The target was an RNA-binding S4 domain-containing protein from Thermotogales, possibly a single domain of it: MRIDKFLKLSGLIKRRKVSQEMIKAKMVKRNGITLKAGSRISEGDVLEIEFYNKRLKIRVKNLDPKKPEYEVLEETRVWSDSP

The starting design was a 94-residue minibinder: DEEELERKIEKLFAAIEKLVELAEKEKGKIDESAKEALREFVRLIREVIKSGKISKDDKEELLQYFRILEKLLGLDDFEDLRREVRDAIRKLLQ

Structure prediction before any mutation:
């Protein structure tokens, strides 16, 4: 499954365009290596994802074509950007 | 009326997409195209605020786009652009 599709279908990002731009901005890593646009992921992959207010480390649980699942391994709150 | 608000919100996302694209293309340089795109973005924020309330999900996605823009801006040349975009988004959150 492509990383941008995964981010959208899993509910981590609402707009697929936003997920694509995050990847281009080097905000998504697998095992410390920045993913590229069009990168594909596999079950069991550990991803680090930078959001505006937090950084998540997740493990890919499954790649269900309609609702892929993940587990949160670590969440670090980034300072001050409260809504 | 709600279709008009949604249309303005889509224009707002298109505007910040263009800002991100300009920042990517110019590798952090600010030119007149970036300044015009910024003015259009700020104008659209004001129109959305007058038209109704933007959803929490849309606010979060705009903040995510702004974070992307901040990652692309690495030099003093973009400090004014970063500040103006941040200020515009702050008014939207009020």
């Amino acid at each position: 499954m492509r990383i941008d599709k995964f981010l959208k279908l899993s509910g981590l990002i609402k707009r697929r365009k936003v997920s694509q731009e995050m990847i281009k901005a080097k905000m998504v890593k697998r095992n410390g290596i920045t993913l590229k646009a069009g990168s594909r992921i596999s079950e069991g992959d550990v991803l680090e994802i930078e959001f505006y207010n937090k950084r998540l480390k997740i493990r890919v649980k499954n790649l269900d074509p309609k609702k892929p699942e993940y587990e949160v391994l670590e969440e670090t709150r980034v300072w001050s950007d409260s809504p | 009326d709600e279709e008009e608000l949604e249309r303005k919100i889509e224009k707002l996302f298109a505007a910040i997409e263009k800002l991100v694209e300009l920042a990517e293309k110019e590798k952090g340089k600010i030119d007149e195209s970036a300044k015009e795109a910024l003015r259009e973005f700020v104008r659209l924020i004001r129109e959305v605020i007058k038209s109704g309330k933007i959803s929490k999900d849309d606010k979060e996605e705009l903040l995510q786009y702004f974070r992307i823009l901040e990652k692309l801006l690495g030099l003093d040349d973009f400090e004014d652009l970063r500040r103006e975009v941040r200020d515009a988004i702050r008014k939207l959150l009020q």

Binder helix 3 lay across a largely nonpolar patch formed by target Val18, Met22, Met27, Phe51 and Tyr52, bordered by Glu21 and Glu50. Helix 1 reached target Arg15, Lys17 and Lys24. All structures and changes in binding were predicted by computation, and none was confirmed by measurement.

## Design 1

Binder Glu61 was mutated to Ala and Leu93 to Met. Glu61 had rested on target Lys14 and hydrogen-bonded to the backbone of Lys14 and Arg15; Leu93 had no persistent contact. The pair left a stronger predicted binder, which became the running best. Ala61 only grazed target Arg15 and Val18, and Met93 stayed clear. The contacts did not explain the gain, though alanine may have stabilized helix 3 or relieved crowding.

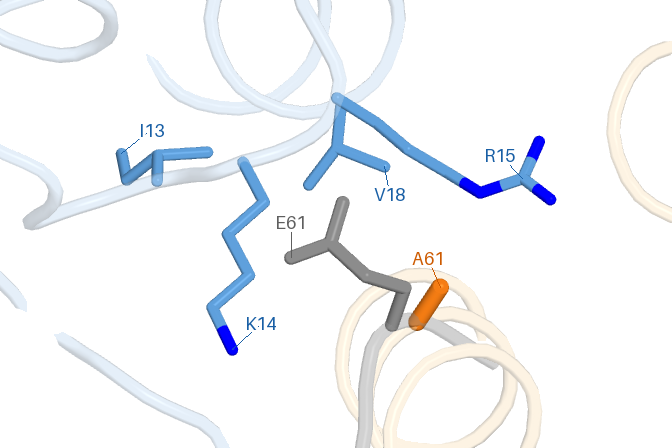
Glu61 to Ala near target Lys14, Arg15 and Val18, with the old side chain gray, the new one orange and target residues blue. The close-ups each come from a single predicted structure, whose polar contacts are dashed; the description keeps to bonds found in a majority of the models.

## Design 2

Binder Leu63, against target Tyr52, became Pro, and Leu72, against target Ala25, became Thr. The prediction was a large loss in affinity. Pro63 still met Tyr52, but Thr72 scarcely reached Ala25, and the binder shifted, losing helix 1 contacts. Proline, lacking a backbone amide hydrogen, probably distorted helix 3.

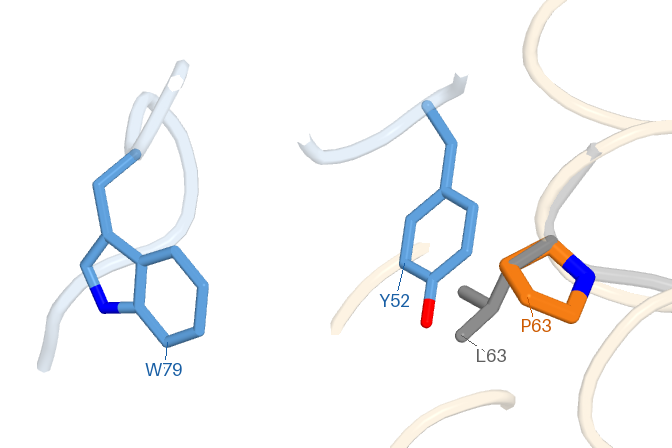
Leu63 to Pro, with target Tyr52 and Trp79.

## Design 3

Binder Glu40, without a lasting contact, became His, and Glu60, against target Tyr52, became Asp. Modeling suggested that the binder lost affinity. Asp60 added a hydrogen bond to Tyr52, and His40 met target Lys17, while helix 1 lost its packing on target Arg15, Lys17 and Glu21. His40 may have displaced those contacts.

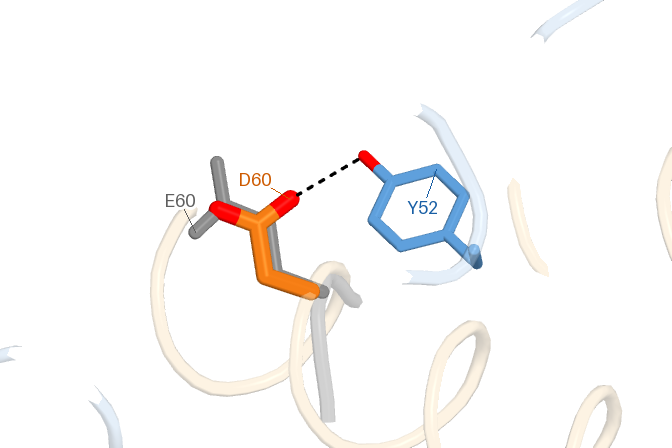
Glu60 to Asp, with target Tyr52.

## Design 4

The mutations were binder Ser33 to Asp, away from the target, and Tyr65 to Phe, on target Val18 and Glu21. The computed outcome for target engagement was essentially no change. Asp33 made no contact and Phe65 kept both partners, although a shift in position traded helix 1 contacts for helix 2 contacts. The tyrosine hydroxyl appeared dispensable.

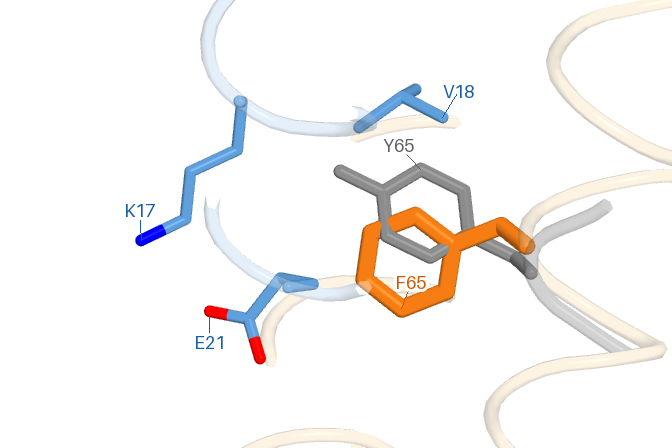
Tyr65 to Phe, with target Lys17, Val18 and Glu21.

## Design 5

Binder Phe13, which lay on target Arg15, became Leu, and Glu60, on target Tyr52, again became Asp. This variant was expected to bind about as tightly as the running best. Leu13 only brushed Arg15, while Asp60 hydrogen-bonded to Tyr52. Either both effects were small or they canceled, making His40 the likelier liability in design 3.

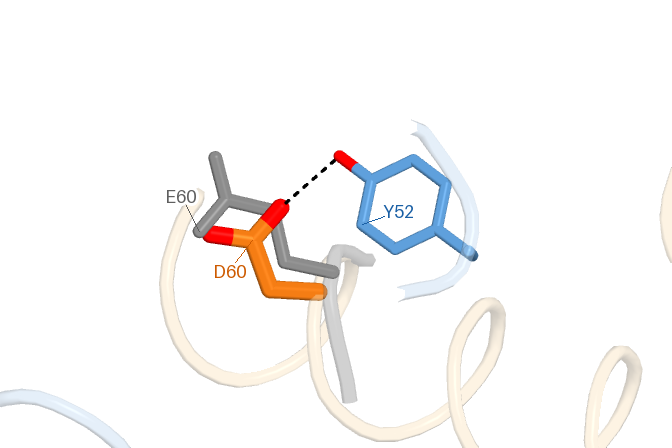
Glu60 to Asp beside target Tyr52.

## Design 6

Binder Leu63, on target Tyr52, was mutated to Val, and Tyr65, on target Val18 and Glu21, to Arg. These mutations left a much weaker predicted binder. Val63 retained Tyr52, and Arg65 touched Val18 and formed a salt bridge with Glu21. However, binder Gln64 lost its hydrogen bond to the target Glu50 backbone, and binder Ile68 left target Met27. Losing the ring and introducing valine, a poor helix former, may both have loosened helix 3.

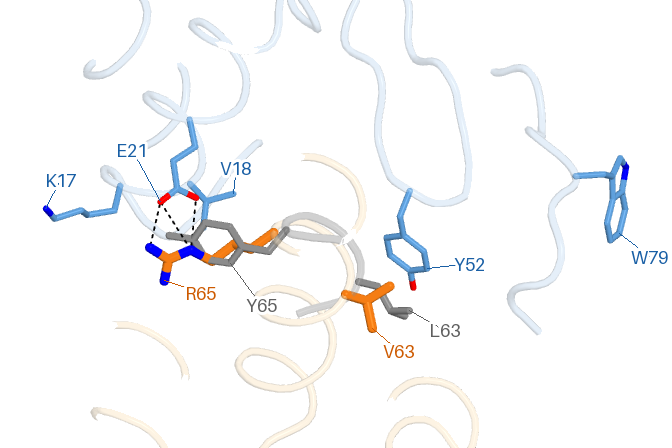
Tyr65 to Arg and Leu63 to Val, with target Val18, Glu21 and Tyr52.

## Design 7

Binder Phe13 to Leu, at target Arg15, was paired with Leu63 to Ala, at target Tyr52. The models indicated probably no real difference in affinity. Leu13 lost Arg15, Ala63 still reached Tyr52, and the binder moved so that its Glu36 paired with target Lys24. Position 63 apparently tolerated a small, helix-favoring residue.

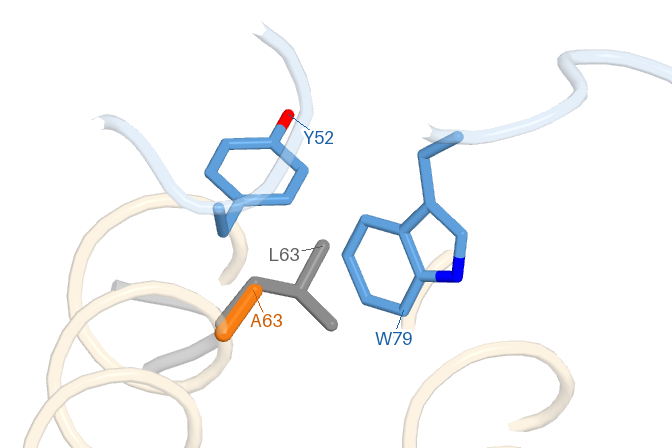
Leu63 to Ala, with target Tyr52 and Trp79.

## Design 8

Binder Glu21, which grazed target Lys17, became Gln, and Tyr65, on target Val18 and Glu21, became Lys. Modeling suggested that the binder lost much of its affinity. Gln21 remained marginal, while Lys65 touched Val18 and formed a salt bridge with target Glu21. Together with designs 4 and 6, this suggested that an exposed ion pair could not replace the broad packing of an aromatic ring.

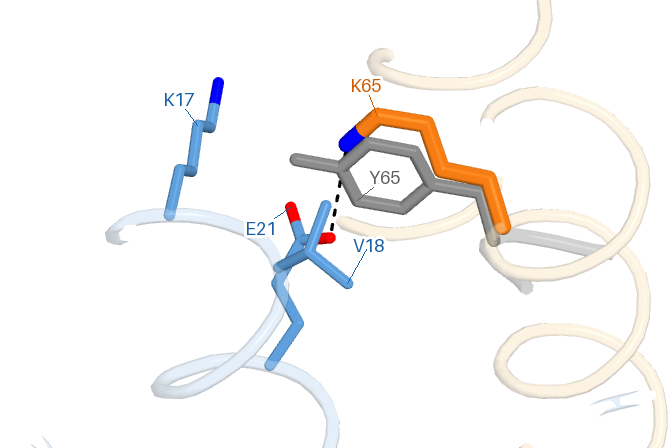
Tyr65 to Lys, with target Lys17, Val18 and Glu21.

## Design 9

Binder Phe13 was mutated to Tyr and Glu17 to Asp; they had packed against target Arg15 and Lys17, respectively. The predicted outcome for engagement was a large loss. Tyr13 added a hydrogen bond to Arg15, and Asp17 formed a salt bridge with Lys17, so the contacts offered no explanation. Aspartate's low helix propensity may have contributed.

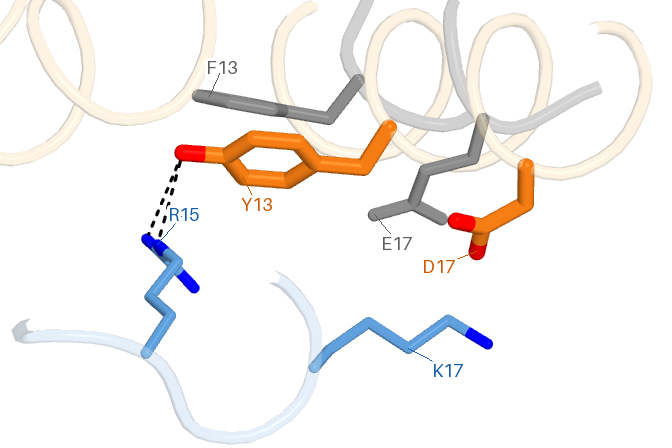
Phe13 to Tyr and Glu17 to Asp, with target Arg15 and Lys17.

## Design 10

Binder Ala61, lightly touching target Arg15 and Val18, became Tyr, and Arg86, at the fringe of target Trp79, became Leu. The variant was expected to bind less tightly than the running best. Tyr61 packed on Arg15 and Val18, but binder Phe13 lost Arg15, and Leu86 made no contact. As in design 1, a small residue may have suited position 61 better.

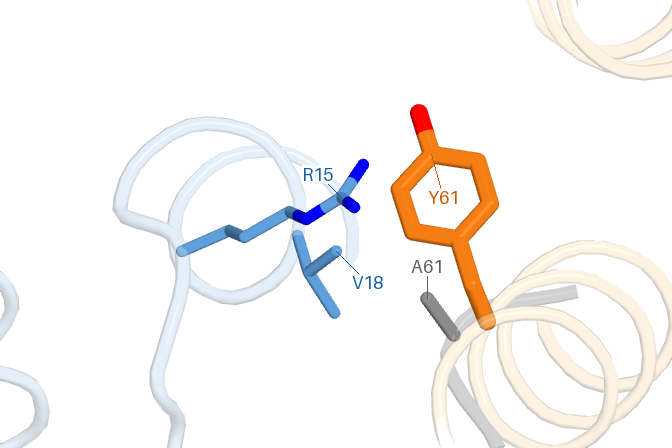
Ala61 to Tyr, with target Arg15 and Val18.

## Design 11

Binder Ser33 was mutated to Asp and Ile89 to Leu; neither had been in sustained contact with the target. The pair left a stronger predicted binder and was carried forward as the running best. Leu89 packed on target Pro83, and binder Arg86 gained target Ser82, while Asp33 stayed clear. Leucine's different branching probably helped helix 4 hold the target's C-terminal tail, although its effect was not isolated.

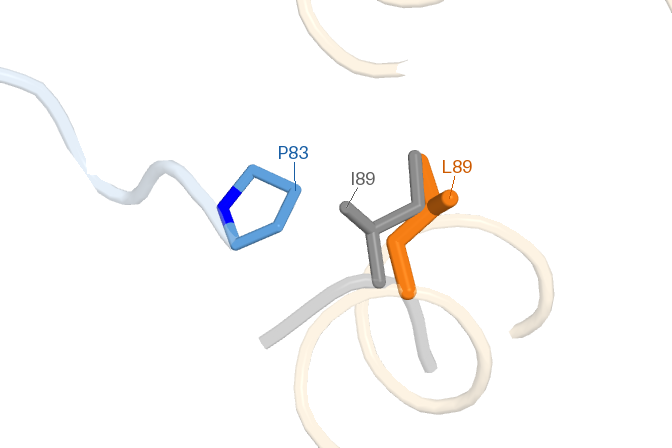
Ile89 to Leu, with target Pro83.

## Design 12

Binder Leu22, off the interface, became Lys, and Arg86 became His. Arg86 had formed a salt bridge with target Asp81 and lain along Ser82 and Pro83. The calculations pointed to a probable loss in affinity. His86 kept only Pro83, Lys22 made no contact, and binder Phe66 lost Pro83. Shorter and mostly neutral, histidine presumably held the acidic tail less well; Lys22 may also have disturbed the binder's fold.

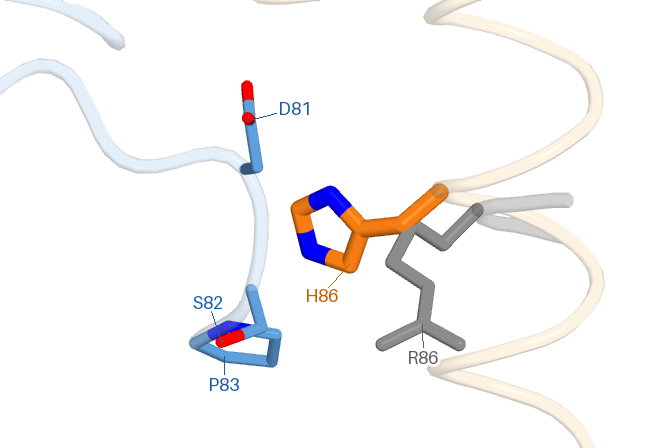
Arg86 to His, with target Asp81, Ser82 and Pro83.

## Design 13

Binder Glu17, on target Lys17, became Met, and Leu63, on target Tyr52 and Pro83, became Phe. Modeling suggested that affinity fell sharply. Met17 still lay on Lys17, but binder Glu21 lost its salt bridge to that lysine. Phe63 kept Tyr52 and exchanged Pro83 for Trp79, and binder Phe66 also lost Pro83. The ring may have pushed the tail aside, while Met17 removed a complementary charge.

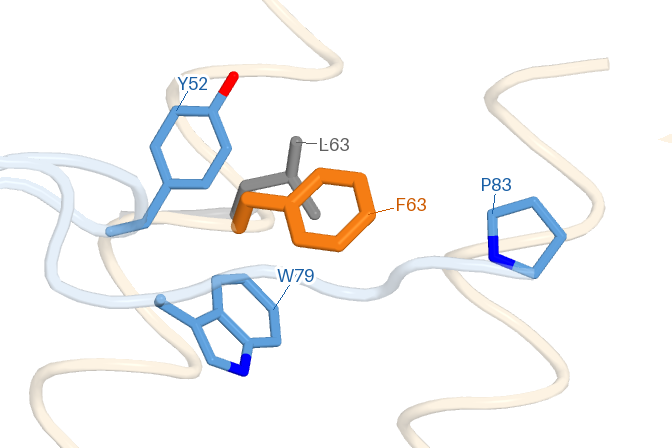
Leu63 to Phe, with target Tyr52, Trp79 and Pro83.

## Design 14

Binder Arg67 was mutated to Gln and Ile68 to Met. Arg67 had packed on target Met27 and Tyr52 and formed a salt bridge with Glu50; Ile68 had contacted target Glu21, Met22 and Met27. The computed outcome was a large loss of engagement. Gln67 kept the packing but offered Glu50 only a hydrogen bond, and Met68 extended to target Ala25. The missing charge and methionine's flexibility were both plausible causes.

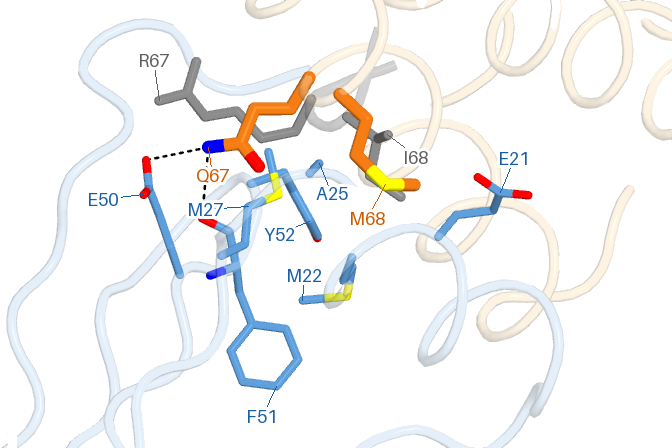
Arg67 to Gln and Ile68 to Met, with target Met22, Ala25, Met27, Glu50 and Tyr52.

## Design 15

Binder Phe13, on target Arg15, became Leu, and Glu24 became Ile. Glu24 had formed a salt bridge with target Lys24 while lying near the like-charged target Glu21. This variant was predicted to bind less tightly than the running best. Leu13 hardly touched Arg15, Ile24 merely packed on Lys24, and contacts with target Lys14 and the tail were lost. Because Leu13 had been tolerated in designs 5 and 7, the broken salt bridge was the likelier cause.

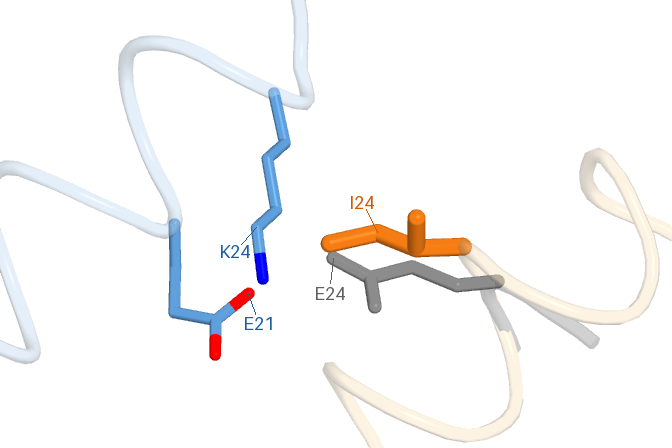
Glu24 to Ile, with target Glu21 and Lys24.

## Design 16

Binder Glu21 became Val and Arg90 became Gln. Glu21 had paired with target Lys17, close to target Glu21; Arg90 had paired with target Asp81 and touched Pro83. The mutations left a weaker predicted binder. Val21 made no contact, Gln90 kept only Pro83, and binder Glu24 lost its salt bridge to target Lys24. The lost ion pairs probably outweighed any relief of repulsion.

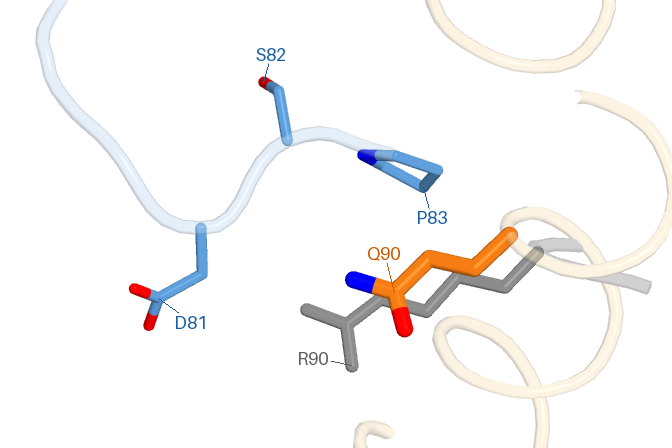
Arg90 to Gln, with target Asp81, Ser82 and Pro83.

## Final design and target preferences

Design 11 was the overall best, combining Ser33 to Asp, Glu61 to Ala, Ile89 to Leu and Leu93 to Met. It had a confidently modeled interface and was predicted to bind far better than the starting design.

Final sequence: DEEELERKIEKLFAAIEKLVELAEKEKGKIDEDAKEALREFVRLIREVIKSGKISKDDKEALLQYFRILEKLLGLDDFEDLRREVRDALRKLMQ

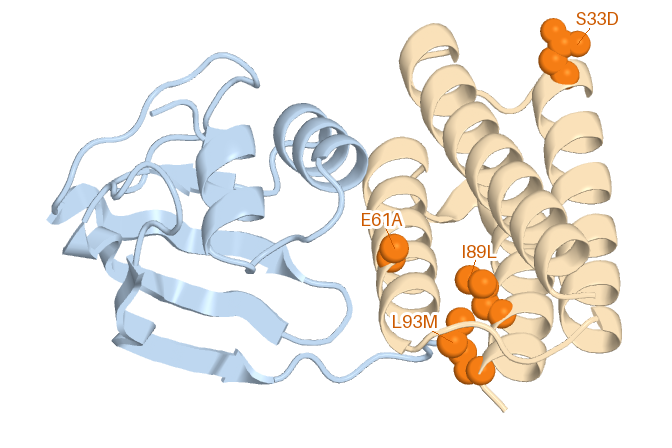
The final complex, with the target pale blue, the binder pale orange and the mutated side chains as orange spheres.

The predictions favored an intact helix 3 across the target's nonpolar patch, with a small residue at binder position 61, Leu or Ala at 63, an aromatic ring at 65 and Ile at 68. Binder Gln64, never varied, hydrogen-bonded to the backbone of target Glu50 and Tyr52, while binder Arg67 and Lys71 matched the charge of Glu50.

On one flank, the models favored glutamates at binder positions 17, 21 and 24, facing target Lys17 and Lys24. On the other, they favored binder Leu89 against target Pro83, with Arg86 and Arg90 pairing with target Asp81.

The predictions disfavored Pro, Val or Phe at binder position 63, basic residues at 65, bulk at 61 and removal of established salt bridges, although every mutation was tested with a partner and individual effects remained inferences. New polar contacts alone were no guarantee of better predicted binding.